Client: One lysine stands out in this site, on a loop between a methionine and a valine. What protein is it part of?

Consultant: The target is bacterial biotin carboxyl carrier protein of acetyl-CoA carboxylase, which holds its biotin on that lysine. Every structure and outcome here is computed, and no affinity is measured.

Client: Here is the target: MVVPEDEAAQNASLIKSPMVGTFYRSPTPDAPPFIQVGSIVQPDTIVCILEAMKVMNEIKAGLHGKVTEILAENASPVEFGQPLFRLGPV

And the starting antibody Fv: VH: QVHLQQSGAELMKPGASVKISCKATGYIFTRYYIEWVKQRPGHGLEWLGEIQPFLGKAHYNEKFKGKATFTTDTSSNTAYMQLSSLTSEDSAVYYCSRMDGLTGDAYWGQGTSVTVSS VL: DIVMTQATPSIPVTPGESVSISCRSNKSVVPGDPDNALYWFLQRPGQSPRLLIFRDDLRASGVPDRFSGSGSGTAFTLRISRVEAADVGIYFCLQDLGDISTFGAGTKLELK

Backbone model:
């Protein structure tokens, strides 16, 4: 089994959902998103909220990088391991 | 520590409306649903519904649609329930609660007694 | 709508005995579904309800291990071993389907 180099690099550059839940980009409906394309994140940067079991959970980036793409839709369900954001070089 | 403080007892006339408050302290108000529960003697607990302060999204027990209305004020960390067109069947103790389905931490207000004179 | 049935309205008990309280739903609980779970509450006289069991069989914080939840599908049981006087009260089950929740009618545990 061989994982292509491009695919492995893309997976290492992803912020993935740590749980099943509903994805939200903002801390409140009227607030700007936590991050957007072009944002620079550190491992402890809050990037989104995932709602599960009546709880709104703040999700940390867990990685350092620059957001290049948002891969999940606001207010939509996500699965464990689902890519949420793609990161590139700062 | 988490605490839910409800407003005091209400004595009401039929046909009136009442608004019950539930002030939350000790946690981030927008992170949890507030549940509303009715308890009449002899009828046990009835789930009225819930509201998510972050989303403004409410779910109502169909039996109580049009009777109960939920709102929140995130600037004061307070949830409200309004009961309209009161009848004697609305006489009950009403609770707010905050449940964490991930950890099993749950907190209940002390209850608000509403009495509707017949 | 969900109908939660607790068929036994009252159970007399002597301290030290074990007791089981049943709860049935007309809507099957789906294991692992965050929007479909069963809960158990105790309400002691004059007090607000207290959560005992969440997500079918997990004990809430501070609840002793003599309380255990079990069951699947449409039938669930709360077992209390070595009943104590402080366990007196009314036990309610609740099924949470995400956008609606329904309590059972309650089962009163009382001393003989």
């Amino acid at each position: 089994m061989v994982v292509p180099e491009d695919e492995a690099a893309q997976n290492a550059s992803l912020i993935k959902s740590p749980m099943v839940g509903t994805f939200y980009r903002s801390p409140t409906p009227d607030a700007p998103p936590f991050i957007q394309v072009g944002s620079i994140v550190q491992p402890d940067t809050i990037v989104c909220i995932l709602e599960a079991m009546k709880v709104m959970n703040e999700i940390k980036a867990g990685l350092h990088g620059k957001v290049t793409e948002i891969l999940a839709e606001n207010a939509s369900p996500v699965e464990f391991g689902q890519p949420l954001f793609r990161l590139g070089p700062v | 520590q988490v605490h839910l403080q409800q407003s005091g007892a209400e004595l009401m006339k039929p046909g009136a409306s009442v608004k019950i408050s539930c002030k939350a302290t000790g946690y981030i108000f927008t992170r949890y649903y507030i549940e509303w529960v009715k308890q009449r003697p002899g009828h046990g607990l009835e789930w009225l519904g819930e509201i998510q302060p972050f989303l403004g999204k409410a779910h109502y027990n169909e039996k109580f649609k049009g009777k109960a209305t939920f709102t929140t004020d995130t600037s004061s960390n307070t949830a409200y329930m309004q009961l309209s067109s009161l009848t004697s069947e609305d006489s009950a103790v009403y609770y707010c609660s905050r449940m964490d389905g991930l950890t099993g931490d749950a907190y209940w207000g002390q209850g608000t007694s509403v009495t509707v004179s017949s | 709508d969900i109908v939660m049935t607790q068929a036994t309205p009252s159970i007399p008990v002597t301290p030290g005995e074990s007791v089981s309280i049943s709860c049935r739903s007309n809507k099957s609980v789906v294991p692992g579904d965050p929007d479909n779970a069963l809960y158990w509450f105790l309400q002691r006289p004059g007090q607000s309800p207290r959560l005992l069991i969440f997500r079918d069989d997990l004990r809430a914080s501070g609840v002793p291990d003599r309380f255990s939840g079990s069951g699947s599908g449409t039938a669930f049981t709360l077992r209390i071993s070595r009943v104590e006087a402080a366990d007196v009260g009314i036990y309610f089950c609740l099924q949470d389907l995400g956008d609606i929740s329904t309590f059972g009618a309650g089962t009163k545990l009382e001393l003989k």

Where do they meet?

Consultant: Around the target's Met53 and Lys54, the flanking strands, and the stretch from Tyr24 to Pro29. Numbering is sequential along each chain, with no antibody scheme. Binder residues are labelled heavy-chain or light-chain, and the others are the target's. Each mutant is built on and compared with the template, the best design so far.

Client: What does light-chain Ala37Gly do? That CDR-L1 alanine has no lasting target contact.

Consultant: The predicted effect is neutral. Glycine makes no contact either, so the interface probably has little use for the methyl group.

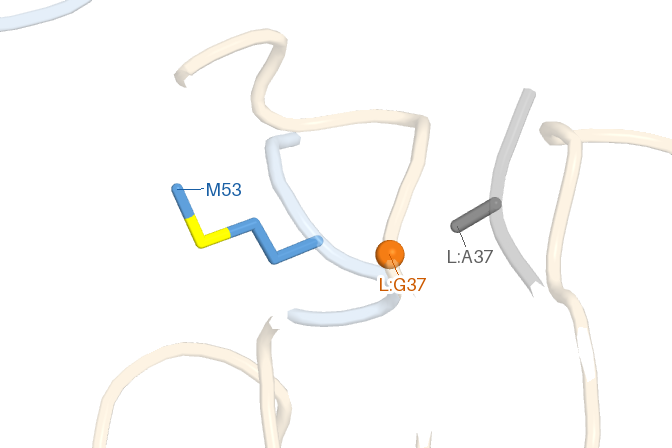
Light-chain Ala37Gly near target Met53, with the old side chain gray, the new one orange and the target blue, as in all close-ups. Here and below, any dashes link polar atoms that lie close in one sampled model; the discussion ignores those that don't recur across predictions.

Client: And light-chain Tyr39Asp, where the tyrosine grazes Met53?

Consultant: Its predicted effect is negligible. Aspartate loses that faint contact, which apparently contributes little.

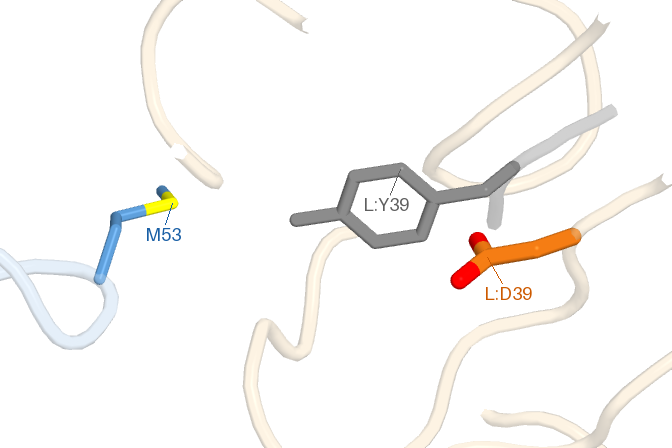
Light-chain Tyr39Asp with target Met53.

Client: Take heavy-chain Asp100Asn/light-chain Ala37Phe. The aspartate, in CDR-H3, rests against Val55, while the alanine is out of contact.

Consultant: Together they have a neutral predicted effect. Phenylalanine reaches Met53, but asparagine only brushes Val55. Met53 also loses its contact with light-chain Pro34 and its backbone hydrogen bond with heavy-chain Gly101, so gains and losses may cancel.

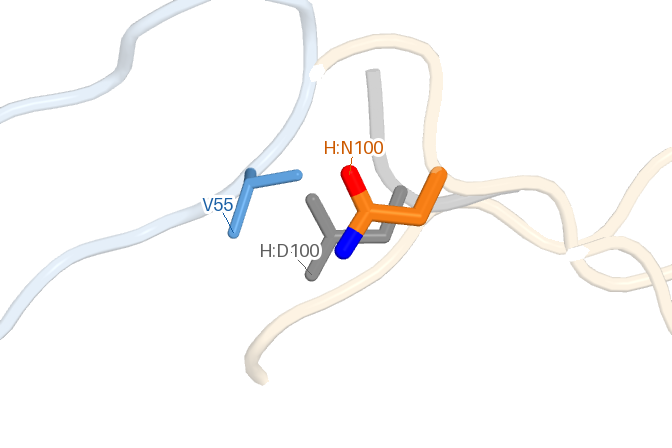
Heavy-chain Asp100Asn with target Val55.

Client: What about heavy-chain Arg31Phe/Leu102Gln? The CDR-H1 arginine lies against Met56 and Glu58, with a backbone hydrogen bond to the first and a salt bridge to the second. The CDR-H3 leucine touches Met53 and Val55.

Consultant: The predicted effect is positive, and this mutant becomes the template. Phenylalanine gives up the salt bridge, keeps the other contacts and reaches Ile49. Glutamine retains leucine's partners and adds a hydrogen bond to the Ala52 backbone. Hydrogen bonds from heavy-chain Tyr33 to Glu51 and heavy-chain Gly101 to Met53 disappear. The ring's nonpolar surface, the amide's new bond or both could explain the gain.

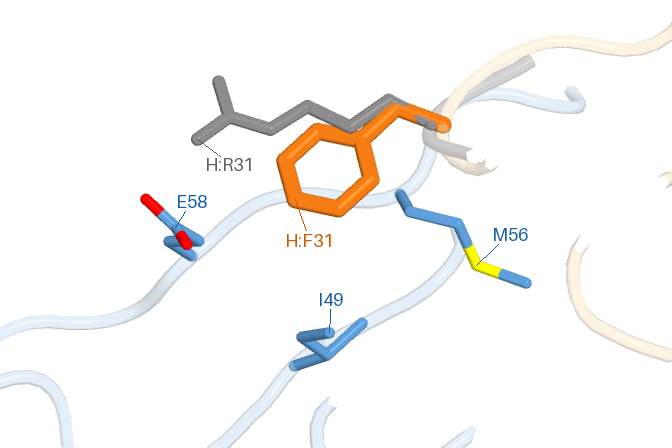
Heavy-chain Arg31Phe with target Ile49, Met56 and Glu58.

Client: Consider heavy-chain Phe31Asn/Leu55Phe. The phenylalanine covers Ile49, Met56 and Glu58, and the CDR-H2 leucine meets Tyr24.

Consultant: This pair has a negative predicted effect. Asparagine keeps only the backbone bond to Met56, while the new ring touches Tyr24 and Pro29. The two hydrogen bonds just lost return, but the one to Ala52 goes. Reduced packing at heavy-chain position 31 is a plausible cause, though neither mutation is isolated.

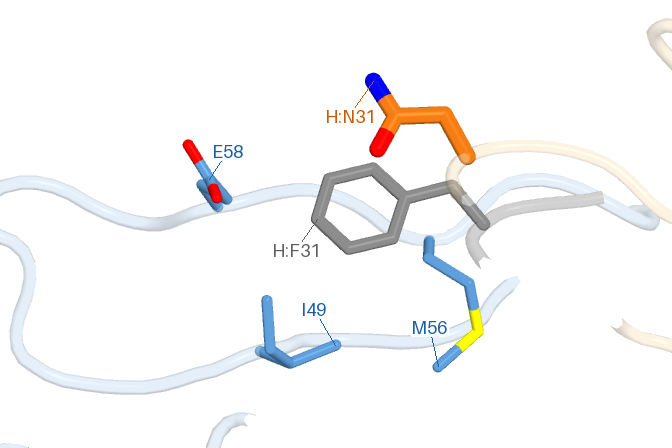
Heavy-chain Phe31Asn with target Ile49, Met56 and Glu58.

Client: Heavy-chain Thr30 skims Met56. What happens with Thr30Gln?

Consultant: The predicted effect is neutral. Glutamine is just as peripheral. Heavy-chain Tyr33 and Gly101 regain their hydrogen bonds here too, evidently without much benefit.

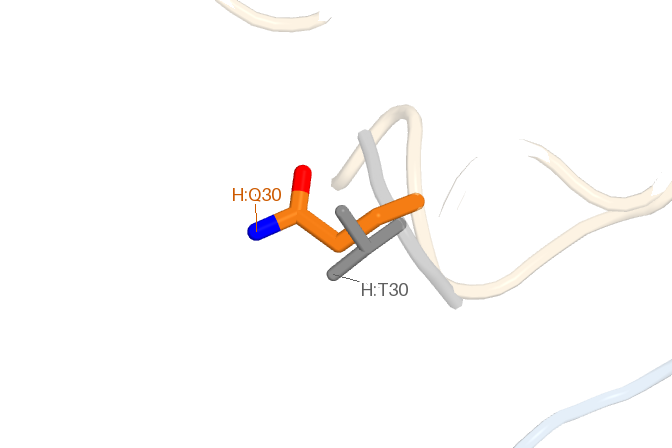
Heavy-chain Thr30Gln, with no target residue close enough to draw.

Client: And heavy-chain Gly101Ala? The glycine lightly touches Met53 and Val55.

Consultant: Here the predicted effect is positive, so alanine joins the template. It only grazes Met53, and heavy-chain Phe54 loses contact with Tyr24, so contacts do not explain the gain. Alanine restricts the backbone more than glycine and might steady CDR-H3.

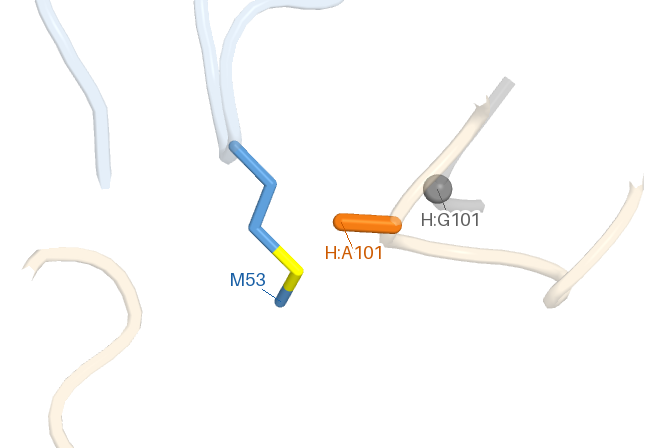
Heavy-chain Gly101Ala with target Met53.

Client: How does heavy-chain Tyr32Trp/Glu50Gln fare? The tyrosine sits against Val55, and the CDR-H2 glutamate lies along Lys54 in a salt bridge.

Consultant: The predicted effect is negative. Tryptophan still meets Val55, but glutamine hardly reaches Lys54, which pairs with heavy-chain Glu35 instead. Removing the charge beside the lysine is a likely cost, although the larger ring could share the blame.

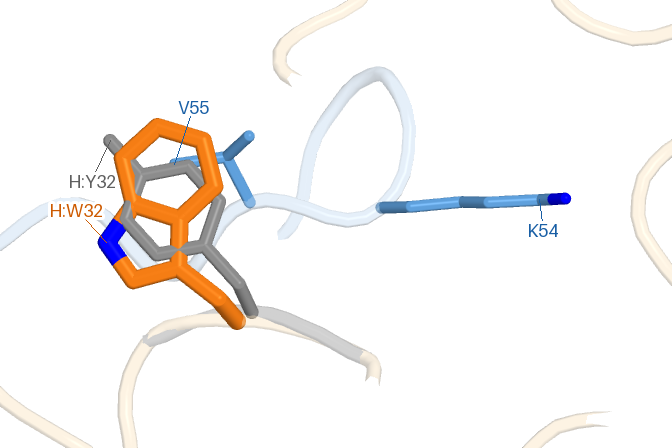
Heavy-chain Tyr32Trp with target Lys54 and Val55.

Client: What of heavy-chain Gln102Met? The glutamine bonds to the Ala52 backbone and touches Met53 and Val55.

Consultant: That gives a negative predicted effect. Methionine keeps only Met53, although heavy-chain Phe54 recovers Tyr24. A side chain of similar length without the amide cannot make the Ala52 bond, which suggests that this polar tip matters.

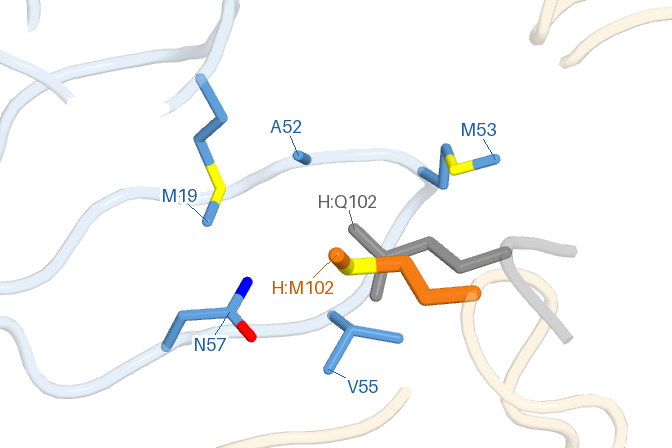
Heavy-chain Gln102Met with target Met19, Ala52, Met53, Val55 and Asn57.

Client: Suppose we take heavy-chain Tyr32Met/Gln52Trp. The tyrosine contacts Val55, and the CDR-H2 glutamine contacts Met56.

Consultant: For this mutant the predicted effect is negative. Methionine holds on to Val55, and tryptophan spreads across Tyr24, Glu51 and Met56. Heavy-chain Phe54 gains Tyr24, while heavy-chain Leu55 loses Met56. The bulky indole may crowd its neighbours, or the tyrosine ring may be missed.

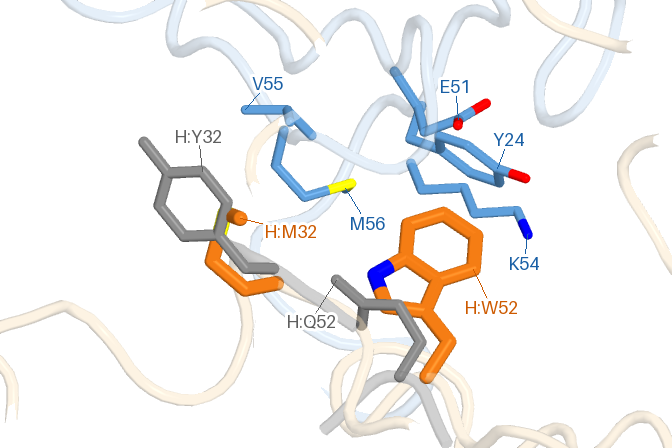
Heavy-chain Tyr32Met/Gln52Trp with target Tyr24, Glu51, Lys54, Val55 and Met56.

Client: And heavy-chain Phe31Met alone? In this template the ring lies on Met56 and Glu58, and its backbone bonds to Met56.

Consultant: On its own, it has a negative predicted effect. Methionine preserves those contacts, and heavy-chain Asp100 settles against Val55, so the contacts leave the decline unexplained. A flat, rigid ring may suit this strand better than a flexible chain.

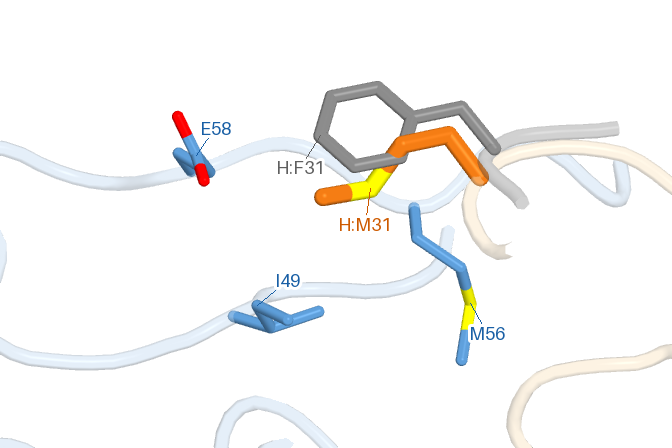
Heavy-chain Phe31Met with target Ile49, Met56 and Glu58.

Client: What about heavy-chain Tyr32Val/Tyr33Asn? These tyrosines lean on Val55 and Lys54, respectively.

Consultant: The predicted effect comes out negative. Both replacements merely brush Lys54. Small neighbouring gains at Ile49, Tyr24 and Val55, with a loss at Met56, do not compensate. The shorter side chains probably leave the lysine's surroundings underfilled.

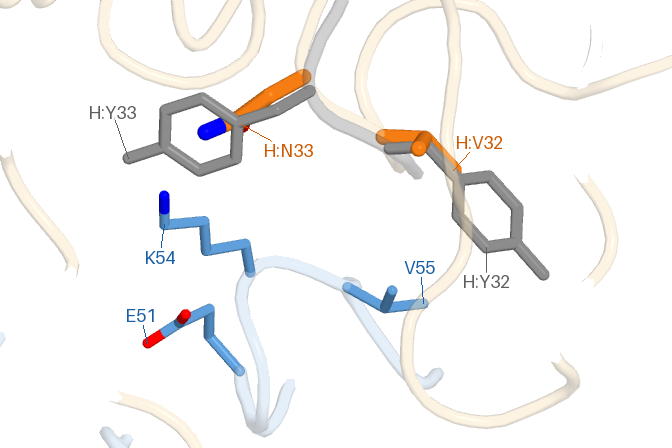
Heavy-chain Tyr32Val/Tyr33Asn with target Glu51, Lys54 and Val55.

Client: Take heavy-chain Ala106Gly/light-chain Gly98Pro. The CDR-H3 alanine has no lasting contact, and the CDR-L3 glycine's backbone hydrogen-bonds to Lys54.

Consultant: The pair's predicted effect is positive, and both enter the template. Neither new residue holds a target contact. However, heavy-chain Tyr33 and Gln52 now hydrogen-bond to Glu51, and heavy-chain Phe54 regains Tyr24, while heavy-chain Leu55 leaves Met56. A change in loop shape may be responsible, but neither mutation can be credited alone.

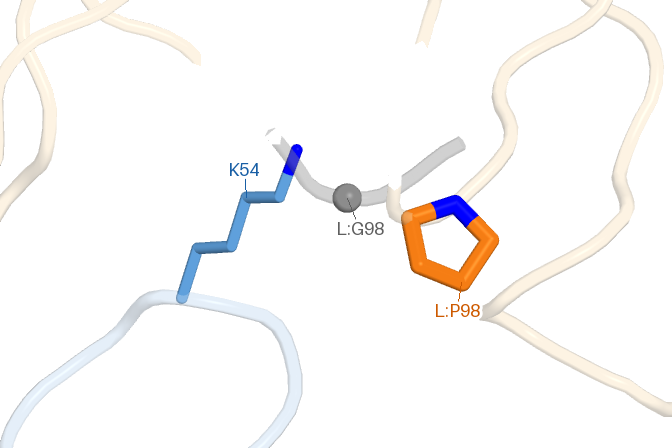
Light-chain Gly98Pro with target Lys54.

Client: Light-chain Ala60, in CDR-L2, is clear of the target. What does Ala60Gly do?

Consultant: The predicted effect is neutral, as seems reasonable when glycine also stays out of contact.

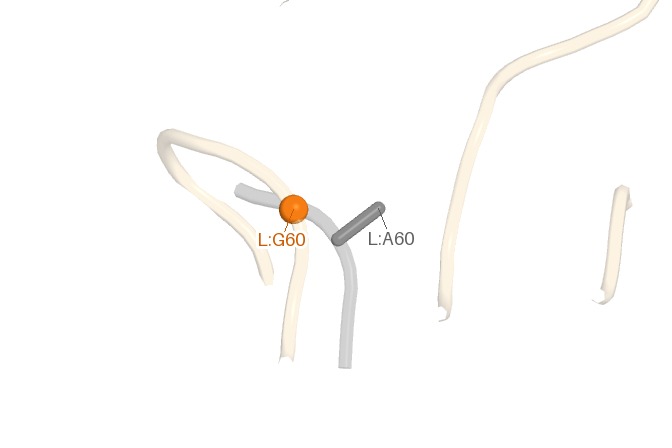
Light-chain Ala60Gly, with no target residue close enough to draw.

Client: And heavy-chain Gln52Asn? The glutamine now bonds to Glu51 and touches Met56.

Consultant: A positive predicted effect makes this the template. Asparagine only skims both residues, and heavy-chain Phe54 loses Pro29, but heavy-chain Tyr33 now nestles against Glu51. The shorter amide may leave that ring more room, which would also fit the decline in the mutant with tryptophan here.

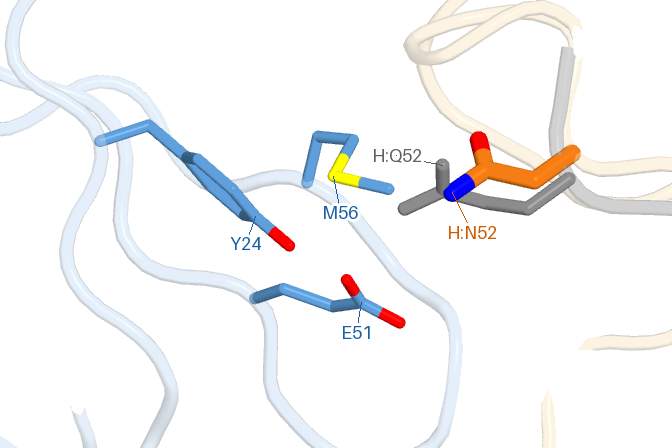
Heavy-chain Gln52Asn with target Tyr24, Glu51 and Met56.

Client: What about heavy-chain Tyr33Gly? The tyrosine hydrogen-bonds to Glu51 and lies against both Glu51 and Lys54.

Consultant: The predicted effect is strongly negative. Glycine scarcely touches Lys54, heavy-chain Leu55 loses Tyr24, and heavy-chain Gln102 loses Val55. Removing the ring and its hydroxyl seems to loosen the wider interface.

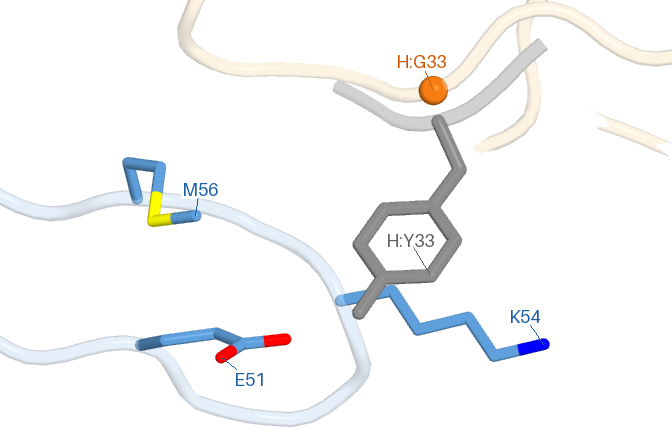
Heavy-chain Tyr33Gly with target Glu51, Lys54 and Met56.

Client: Light-chain Arg55, in CDR-L2, rests on Met53. How does Arg55Thr fare?

Consultant: Its predicted effect is negligible. Threonine loses the contact, but other residues also surround Met53, perhaps making the arginine dispensable.

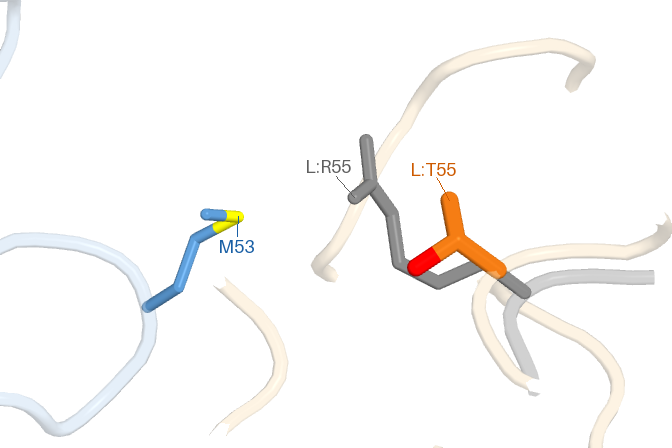
Light-chain Arg55Thr with target Met53.

Client: And heavy-chain Tyr33Trp, replacing that same ring beside Glu51 and Lys54?

Consultant: It has a strongly negative predicted effect. Tryptophan still bonds to Glu51 and touches Lys54, but no longer fits snugly against Glu51. Lys54 gains a salt bridge to light-chain Asp96 and bonds to the backbone of light-chain Leu97 and Pro98, yet loses its packing with heavy-chain Glu50. Heavy-chain Phe54 and Ala101 lose Ile49 and Met53, respectively. Since glycine also fares badly, the space appears to suit tyrosine's particular size and shape.

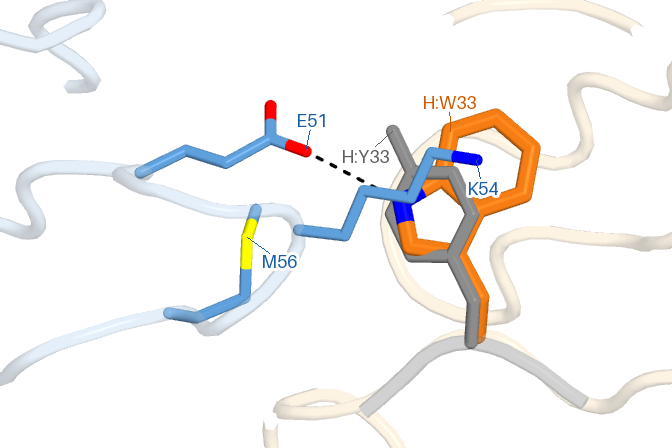
Heavy-chain Tyr33Trp with target Glu51, Lys54 and Met56.

Client: Which design is best overall?

Consultant: The template carrying heavy-chain Arg31Phe/Gln52Asn/Gly101Ala/Leu102Gln/Ala106Gly and light-chain Gly98Pro. Its predicted gain over the start is large, and its interface is modelled with confidence.

Its sequence is: VH: QVHLQQSGAELMKPGASVKISCKATGYIFTFYYIEWVKQRPGHGLEWLGEINPFLGKAHYNEKFKGKATFTTDTSSNTAYMQLSSLTSEDSAVYYCSRMDAQTGDGYWGQGTSVTVSS VL: DIVMTQATPSIPVTPGESVSISCRSNKSVVPGDPDNALYWFLQRPGQSPRLLIFRDDLRASGVPDRFSGSGSGTAFTLRISRVEAADVGIYFCLQDLPDISTFGAGTKLELK

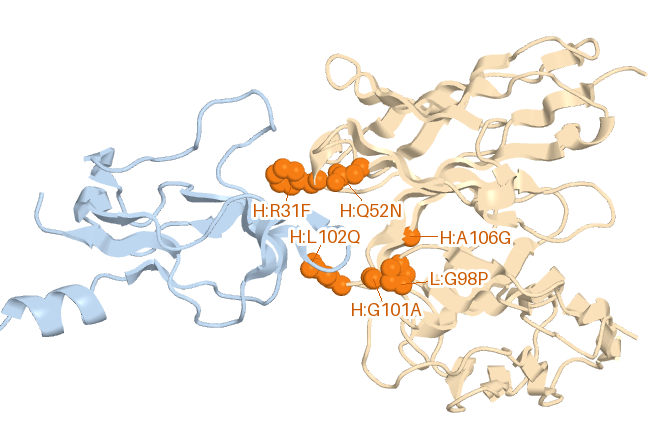
The whole final complex, with the target pale blue, the binder pale orange and side chains that differ from the start as orange spheres.

Client: So what does this target want from a binder?

Consultant: Above all, the predictions favor tyrosine at heavy-chain position 33, alongside Lys54 and hydrogen-bonded to Glu51. They favor phenylalanine at heavy-chain 31 over Met56 and Glu58, and glutamine at heavy-chain 102 for the Ala52 backbone. Small residues suit heavy-chain 52 and 101, namely asparagine and alanine.

Heavy-chain Glu50 as the lysine's charged partner and heavy-chain Tyr32 against Val55 look worth keeping, though they change only in pairs. The same caveat applies to heavy-chain Gly106 with light-chain Pro98. Heavy-chain Phe54 and Leu55 supply nonpolar cover around Tyr24, while the light-chain positions near Met53 appear tolerant.

The predictions argue against shrinking or enlarging heavy-chain Tyr33, putting methionine at heavy-chain 31 or 102, and, less certainly, adding bulk at heavy-chain 52. Extra contacts alone are no reason to expect tighter binding.